# Editing a minibinder against a DUF1476 protein

The target is a DUF1476 domain-containing protein from Aurantimonadaceae.

Target sequence: MSLNDRGHDHEGRYAHDEERKFRIEARATKLLGLWAAGKLGKTGTDGEAYAAQLVNLDLGAAGPQDVFARIRADFDAAGVQQSDHQIERHRTECLEEAEKQVAAS

Starting binder: SVESVLVAPDGDLIYIRIRLREGGKTRAGPAVIPRPDDDAAAERAVEEAIRSLVPAEVSVKAIRRGDRVSFQVRLRLLDASAQ

The predicted pose of the binder on its target:
Amino acid sequence: MSLNDRGHDHEGRYAHDEERKFRIEARATKLLGLWAAGKLGKTGTDGEAYAAQLVNLDLGAAGPQDVFARIRADFDAAGVQQSDHQIERHRTECLEEAEKQVAAS
Amino acid sequence: SVESVLVAPDGDLIYIRIRLREGGKTRAGPAVIPRPDDDAAAERAVEEAIRSLVPAEVSVKAIRRGDRVSFQVRLRLLDASAQ
């Protein structure tokens, strides 16, 4: 059922729920990317570009693992002192905020 | 076969994710593209992006309700050997 969207009697309902989850995930990764960009000293269009790169990674095959790895590597290279736990905690906060923002739109 | 097609606008960008299932394997094709201000132009941009990811007949319709825009995608994979 959830593994095959084409021709299913759940098509309308699951397509809507899946799109909502996708919007929340993409928004959360954008928020996380903007936060990370700020820690890296990237602002304005540079910060937005960084966040977009992370969203693109999130949408790929490995998804969240690639995003975490990218942030970890960038922080290490820049000397940003944020632990793995701090990154994960902020990701959770971004998911909660993204859910609120998508629900309000 | 097409497992899913997801399109989400967010600010000045449109996020696209296509998942295909072929021979028991799942393949995903992401794209992040600029979002045109014009809905018809956005439809064409999404269609073009999807065609660059998979060989398919594509129809995209932008659905505007107030300030919110969503995209309906109809996609049929092309069989190059049959056509």

All structures and outcomes here are computed rather than measured, with each effect judged by comparing predicted interfaces.

## Trial 1: L6H/R68Y

The binder's Leu6 rests against target Glu18 and Phe22, while its Arg68 sits near another positive charge, target Arg23. What do histidine and tyrosine do in their places?

Prediction: The variant ranks better, and both edits are kept. The pose shifts, His6 still meets target Phe22, and Tyr68 lies against target Glu19 and Arg23, hydrogen bonding to the glutamate. Relief of charge repulsion may help, though neither edit is tested alone.

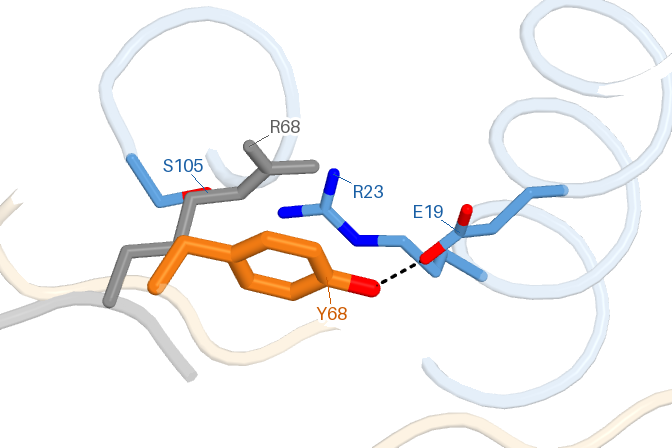
R68Y with target Glu19, Arg23 and Ser105, showing the old side chain in gray, the new in orange and target residues in blue. In every panel, a dashed line is a polar contact in that particular model; the description keeps to bonds found in a majority of the models.

## Trial 2: D12N/A28K

Neither Asp12, in a binder loop, nor Ala28, on the third strand, holds a steady target contact. Does making both sites more positive matter?

Prediction: The pair is predicted to improve binding and carries forward. Neither new residue engages the target steadily, so the effect looks indirect. Hydrogen bonds involving backbone atoms now link binder Pro9, Arg19 and Ala31 to target Arg23, Leu59 and Asn56, respectively, while binder Pro30 loses some packing.

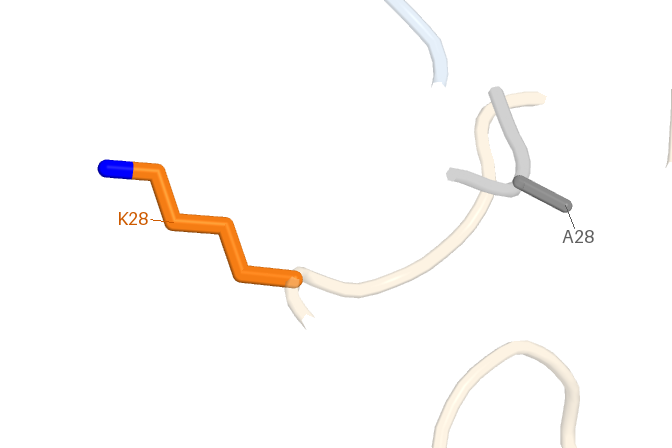
A28K, with the old binder laid onto the new pose and no target residue near enough to draw.

## Trial 3: V5G/R65E

Val5 and Arg65, on the binder's first and fourth strands, also lack lasting target contacts. What follows from removing one side chain and reversing the other's charge?

Prediction: This design ranks far worse. The replacements make no steady contact either, leaving the drop unexplained at the interface. Flexible glycine may destabilize the strand.

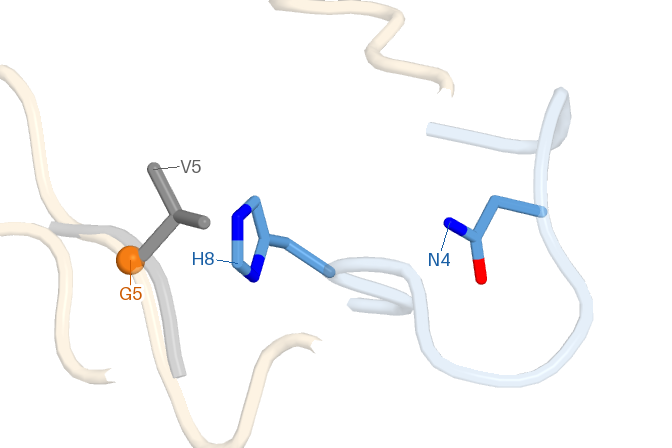
V5G with target Asn4 and His8.

## Trial 4: V7W/P30N

Binder Val7 grazes target Glu19 and Phe22, and binder Pro30 just reaches target Asn56. How do a bulky tryptophan and a polar asparagine fare?

Prediction: They underperform badly in silico, and the binder cannot be placed reliably. Crowding or the loss of proline's rigidity could be responsible.

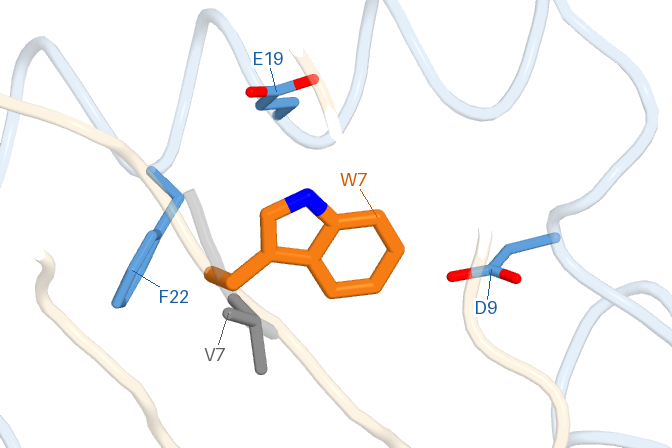
V7W with target Asp9, Glu19 and Phe22.

## Trial 5: V2Y/A8M

On the binder's first strand, Val2 has no regular target partner, while Ala8 nestles against target Glu19, Phe22 and Arg23. What if both grow?

Prediction: Modelled binding is sharply impaired, with no dependable pose. Methionine may be awkward in a space that suits alanine's methyl group.

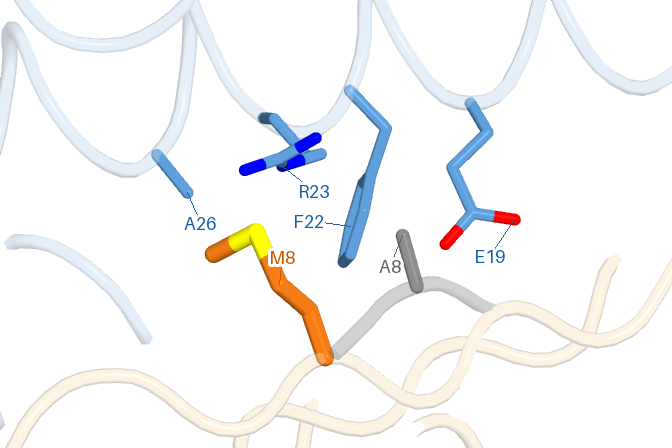
A8M with target Glu19, Phe22, Arg23 and Ala26.

## Trial 6: V5A/D10N

Binder Asp10 forms a salt bridge with target Arg27. What happens when it turns neutral and binder Val5, without a steady contact, shrinks?

Prediction: The ranking falls steeply, and the pose becomes uncertain. Asparagine has aspartate's shape but cannot form the salt bridge, a plausible cost, although alanine may also weaken the strand.

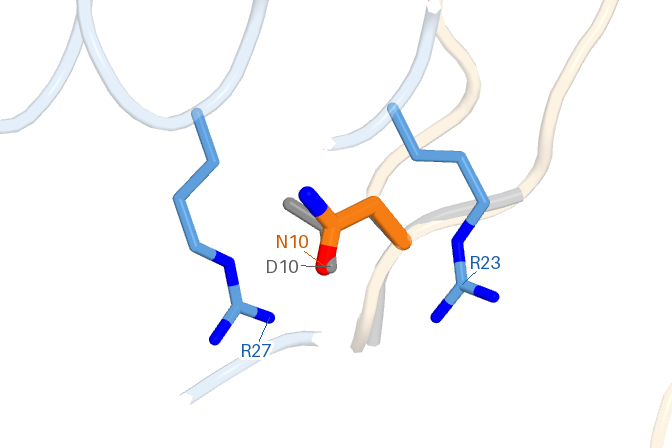
D10N with target Arg23 and Arg27, the variant laid onto the earlier design's pose.

## Trial 7: V5L/R17W

Arg17, on the binder's second strand, lies across target Phe22 and Leu59 and pairs with target Glu25. How does tryptophan do here, alongside leucine at the unengaged Val5?

Prediction: The pair ranks far worse and yields no convincing pose. Tryptophan may fit less readily than a flexible arginine, but every variant that replaces Val5 has also dropped sharply.

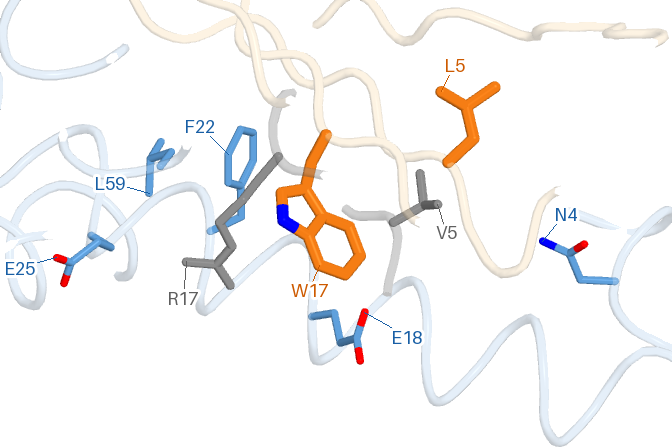
R17W/V5L with target Asn4, Glu18, Phe22, Glu25 and Leu59.

## Trial 8: R21E/Y68P

In the best design so far, neither binder Arg21 nor Tyr68 touches the target consistently. What do glutamate and proline bring?

Prediction: A large loss in predicted binding. Binder Glu21 finds no steady partner, while Pro68 does meet target Arg23. Proline lacks a backbone amide hydrogen and may disturb the fifth strand, though the charge reversal could matter too.

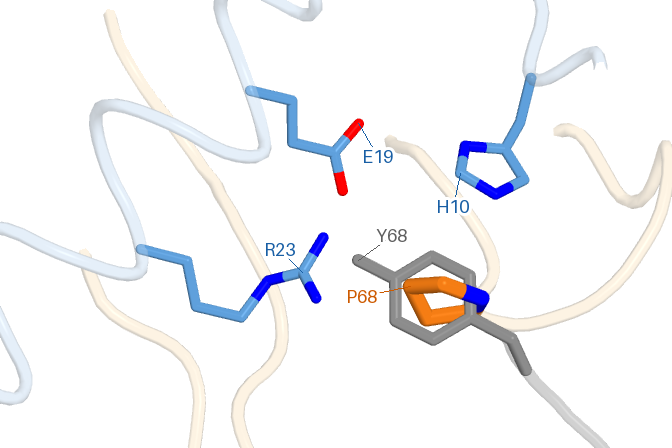
Y68P with target His10, Glu19 and Arg23.

## Trial 9: S4Q/V73N

Binder Ser4 has no stable target contact, and Val73, on the fifth strand, shares a backbone hydrogen bond with target His8. How do two amide side chains compare?

Prediction: They underperform by a wide margin in silico, leaving the pose unresolved. A backbone bond needs no particular side chain, but asparagine favors strands less than valine and may unsettle the local structure.

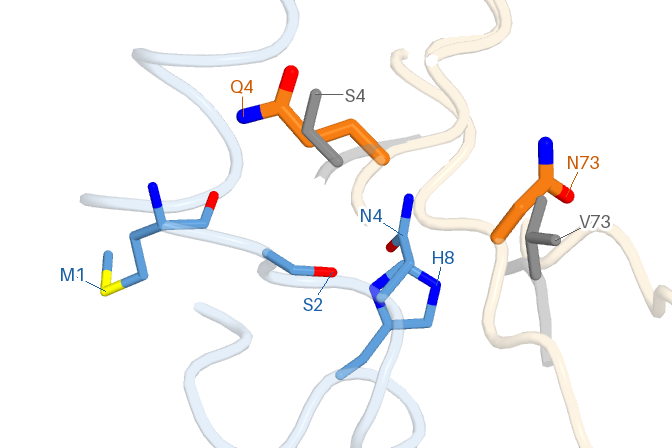
V73N/S4Q with target Met1, Ser2, Asn4 and His8, the variant laid onto the earlier design's pose.

## Trial 10: H6F/V73N

Binder His6 leans on target Phe22. What if it becomes phenylalanine while Val73, the binder's link to target His8, becomes asparagine?

Prediction: This variant ranks far worse, without a trustworthy pose. The shared V73N is a suspect in both trials, so the effect of phenylalanine remains unclear.

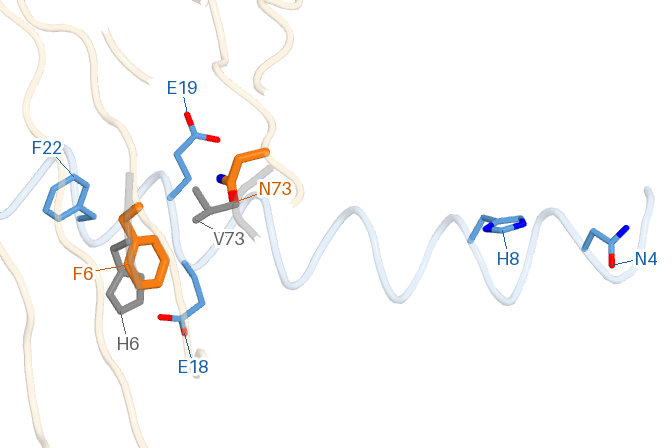
H6F/V73N with target Asn4, His8, Glu18, Glu19 and Phe22.

## Trial 11: A8L/R65K

Binder Ala8 contacts target Glu19, Phe22 and Arg23, whereas binder Arg65 has no steady target partner. How do leucine and lysine perform?

Prediction: They are predicted to impair binding severely, and no reliable pose emerges. Since lysine preserves the charge, leucine's bulk against the target helix seems the likelier cause.

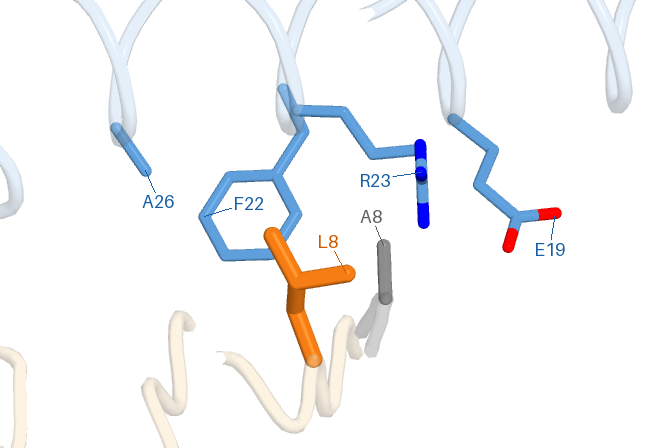
A8L with target Glu19, Phe22, Arg23 and Ala26.

## Trial 12: L13H/G29Y

Leu13, on the binder's second strand, brushes target Lys30, and Gly29, on the third, brushes target Asn56. What comes of placing a ring at each?

Prediction: The variant strongly outperforms the best design so far in silico and replaces it. Binder His13 only grazes target Ala52, and Tyr29 has no steady contact, but the pose shifts. Binder Asp10 gains a salt bridge to target Lys30, while binder Lys28 and Pro30 settle against target Gly60 and Asn56, respectively.

In exchange, binder Pro9 and Arg19 lose their hydrogen bonds, and binder Tyr15 leaves target Leu59. The benefit may come from this reseating, and neither edit can be credited alone.

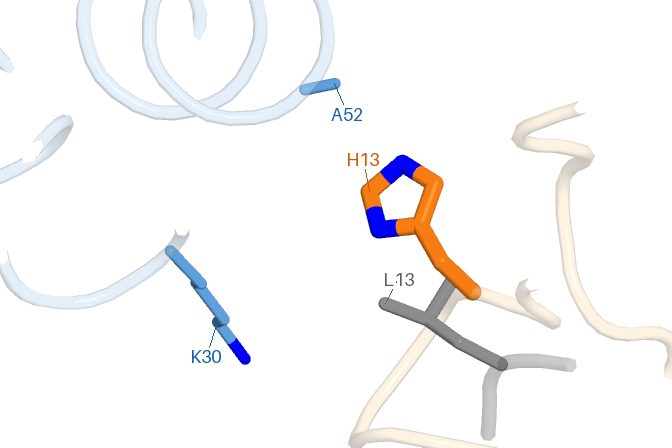
L13H with target Lys30 and Ala52.

## Trial 13: V7M/R17E

Binder Val7 skims target Phe22, and binder Arg17 still contacts target Phe22, Glu25 and Leu59. What do methionine and a charge reversal change?

Prediction: The design ranks worse. In a shifted pose, Met7 lightly touches target Glu19 and Phe22. Glu17 keeps the packing but forfeits the salt bridge to target Glu25, which may contribute to the decline.

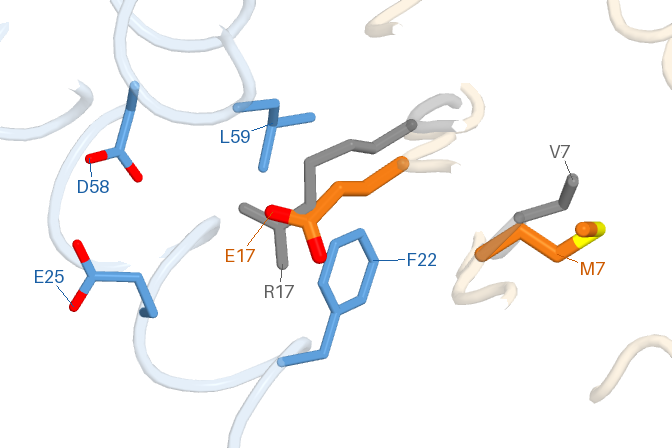
R17E/V7M with target Phe22, Glu25, Asp58 and Leu59.

## Trial 14: A8M/R17L

Binder Ala8 now sits against target Phe22 and Arg23, and binder Arg17 pairs with target Glu25. What if both become more hydrophobic?

Prediction: Computed binding suffers greatly. Both replacements keep their packing partners, but the salt bridge goes and the pose moves. Binder Tyr15 loses target Phe22 and Ala26, and binder Val32 loses target Val55, suggesting that methionine may wedge the surfaces apart.

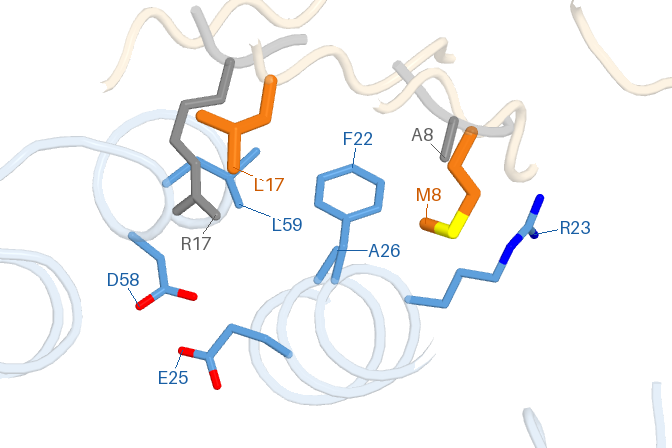
R17L/A8M with target Phe22, Arg23, Glu25, Ala26, Asp58 and Leu59.

## Trial 15: R17E/K28Y

Binder Lys28 rests on target Gly60. How does tyrosine there combine with glutamate in place of Arg17, the binder's partner for target Glu25?

Prediction: The ranking is essentially unchanged, and the edits are not kept. The pose shifts, and Glu17 retains its packing without the salt bridge. Tyr28 covers target Gly60 and Ala61, while binder Pro30 loses that glycine. The ring's packing may offset the missing charge pair.

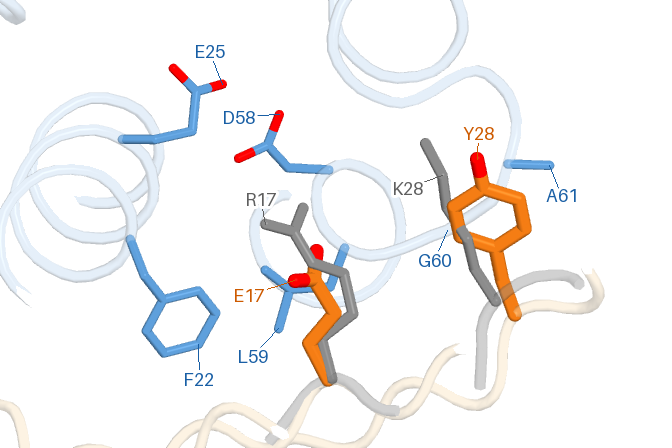
R17E/K28Y with target Phe22, Glu25, Asp58, Leu59, Gly60 and Ala61.

## Trial 16: P30A/Y68H

Binder Pro30 fits against target Asn56, Leu59 and Gly60, and binder Tyr68 now hydrogen bonds to target Glu19 and Arg23. What do smaller residues do?

Prediction: They rank far worse. With the pose altered, Ala30 retains only target Leu59, and His68 trades the hydrogen bonds for contact with target Ser105. Either loss could explain the result.

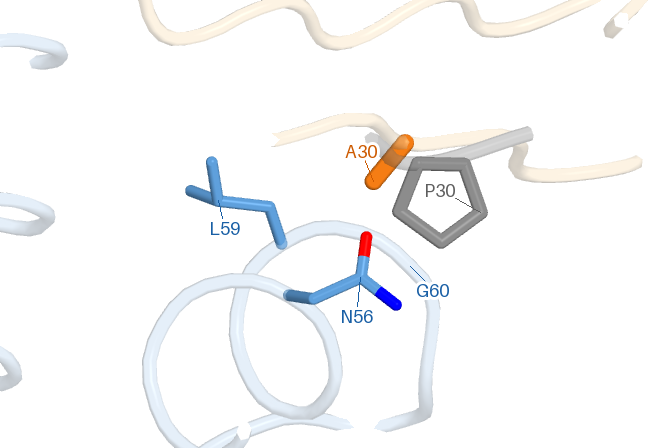
P30A with target Asn56, Leu59 and Gly60.

## The design with L6H/D12N/L13H/A28K/G29Y/R68Y

The overall best combines trials 1, 2 and 12. It ranks far better than the start and has a confidently predicted interface.

Final binder: SVESVHVAPDGNHIYIRIRLREGGKTRKYPAVIPRPDDDAAAERAVEEAIRSLVPAEVSVKAIRRGDYVSFQVRLRLLDASAQ

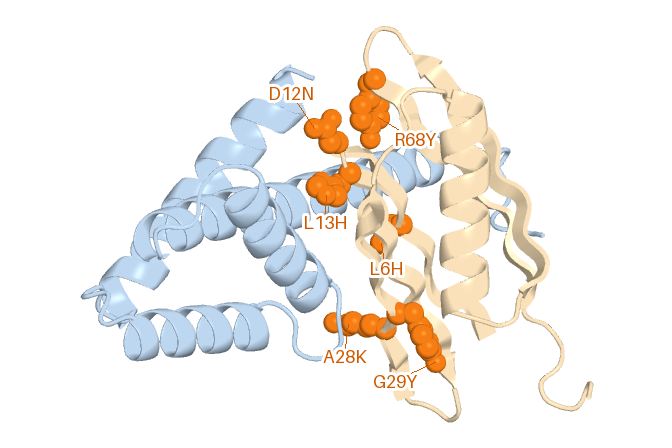
The final complex, with the target pale blue, the binder pale orange and side chains changed from the start as orange spheres.

## What this target wants

The predictions favor a binder sheet that covers target Phe22 with His6, a small Ala8, an aromatic Tyr15 and the long chain of Arg17. Compact, nonpolar Pro30 and Val32 on the binder cover the target patch of Ala52, Val55, Asn56 and Leu59, while binder Lys28 reaches the adjoining loop.

Around this core, they favor an acid at binder position 10 for target Arg27 and Lys30, and tyrosine at 68 for target Glu19 and Arg23. Arginine at 17 complements target Glu25, although R17E/K28Y does about as well. Binder His13 and Tyr29 are worth keeping together despite little direct contact.

Because all edits come in pairs, the cautions are inferences. The predictions argue against larger residues at binder positions 7 and 8, replacing Val5 or Pro30, and poor strand formers at 68 and 73.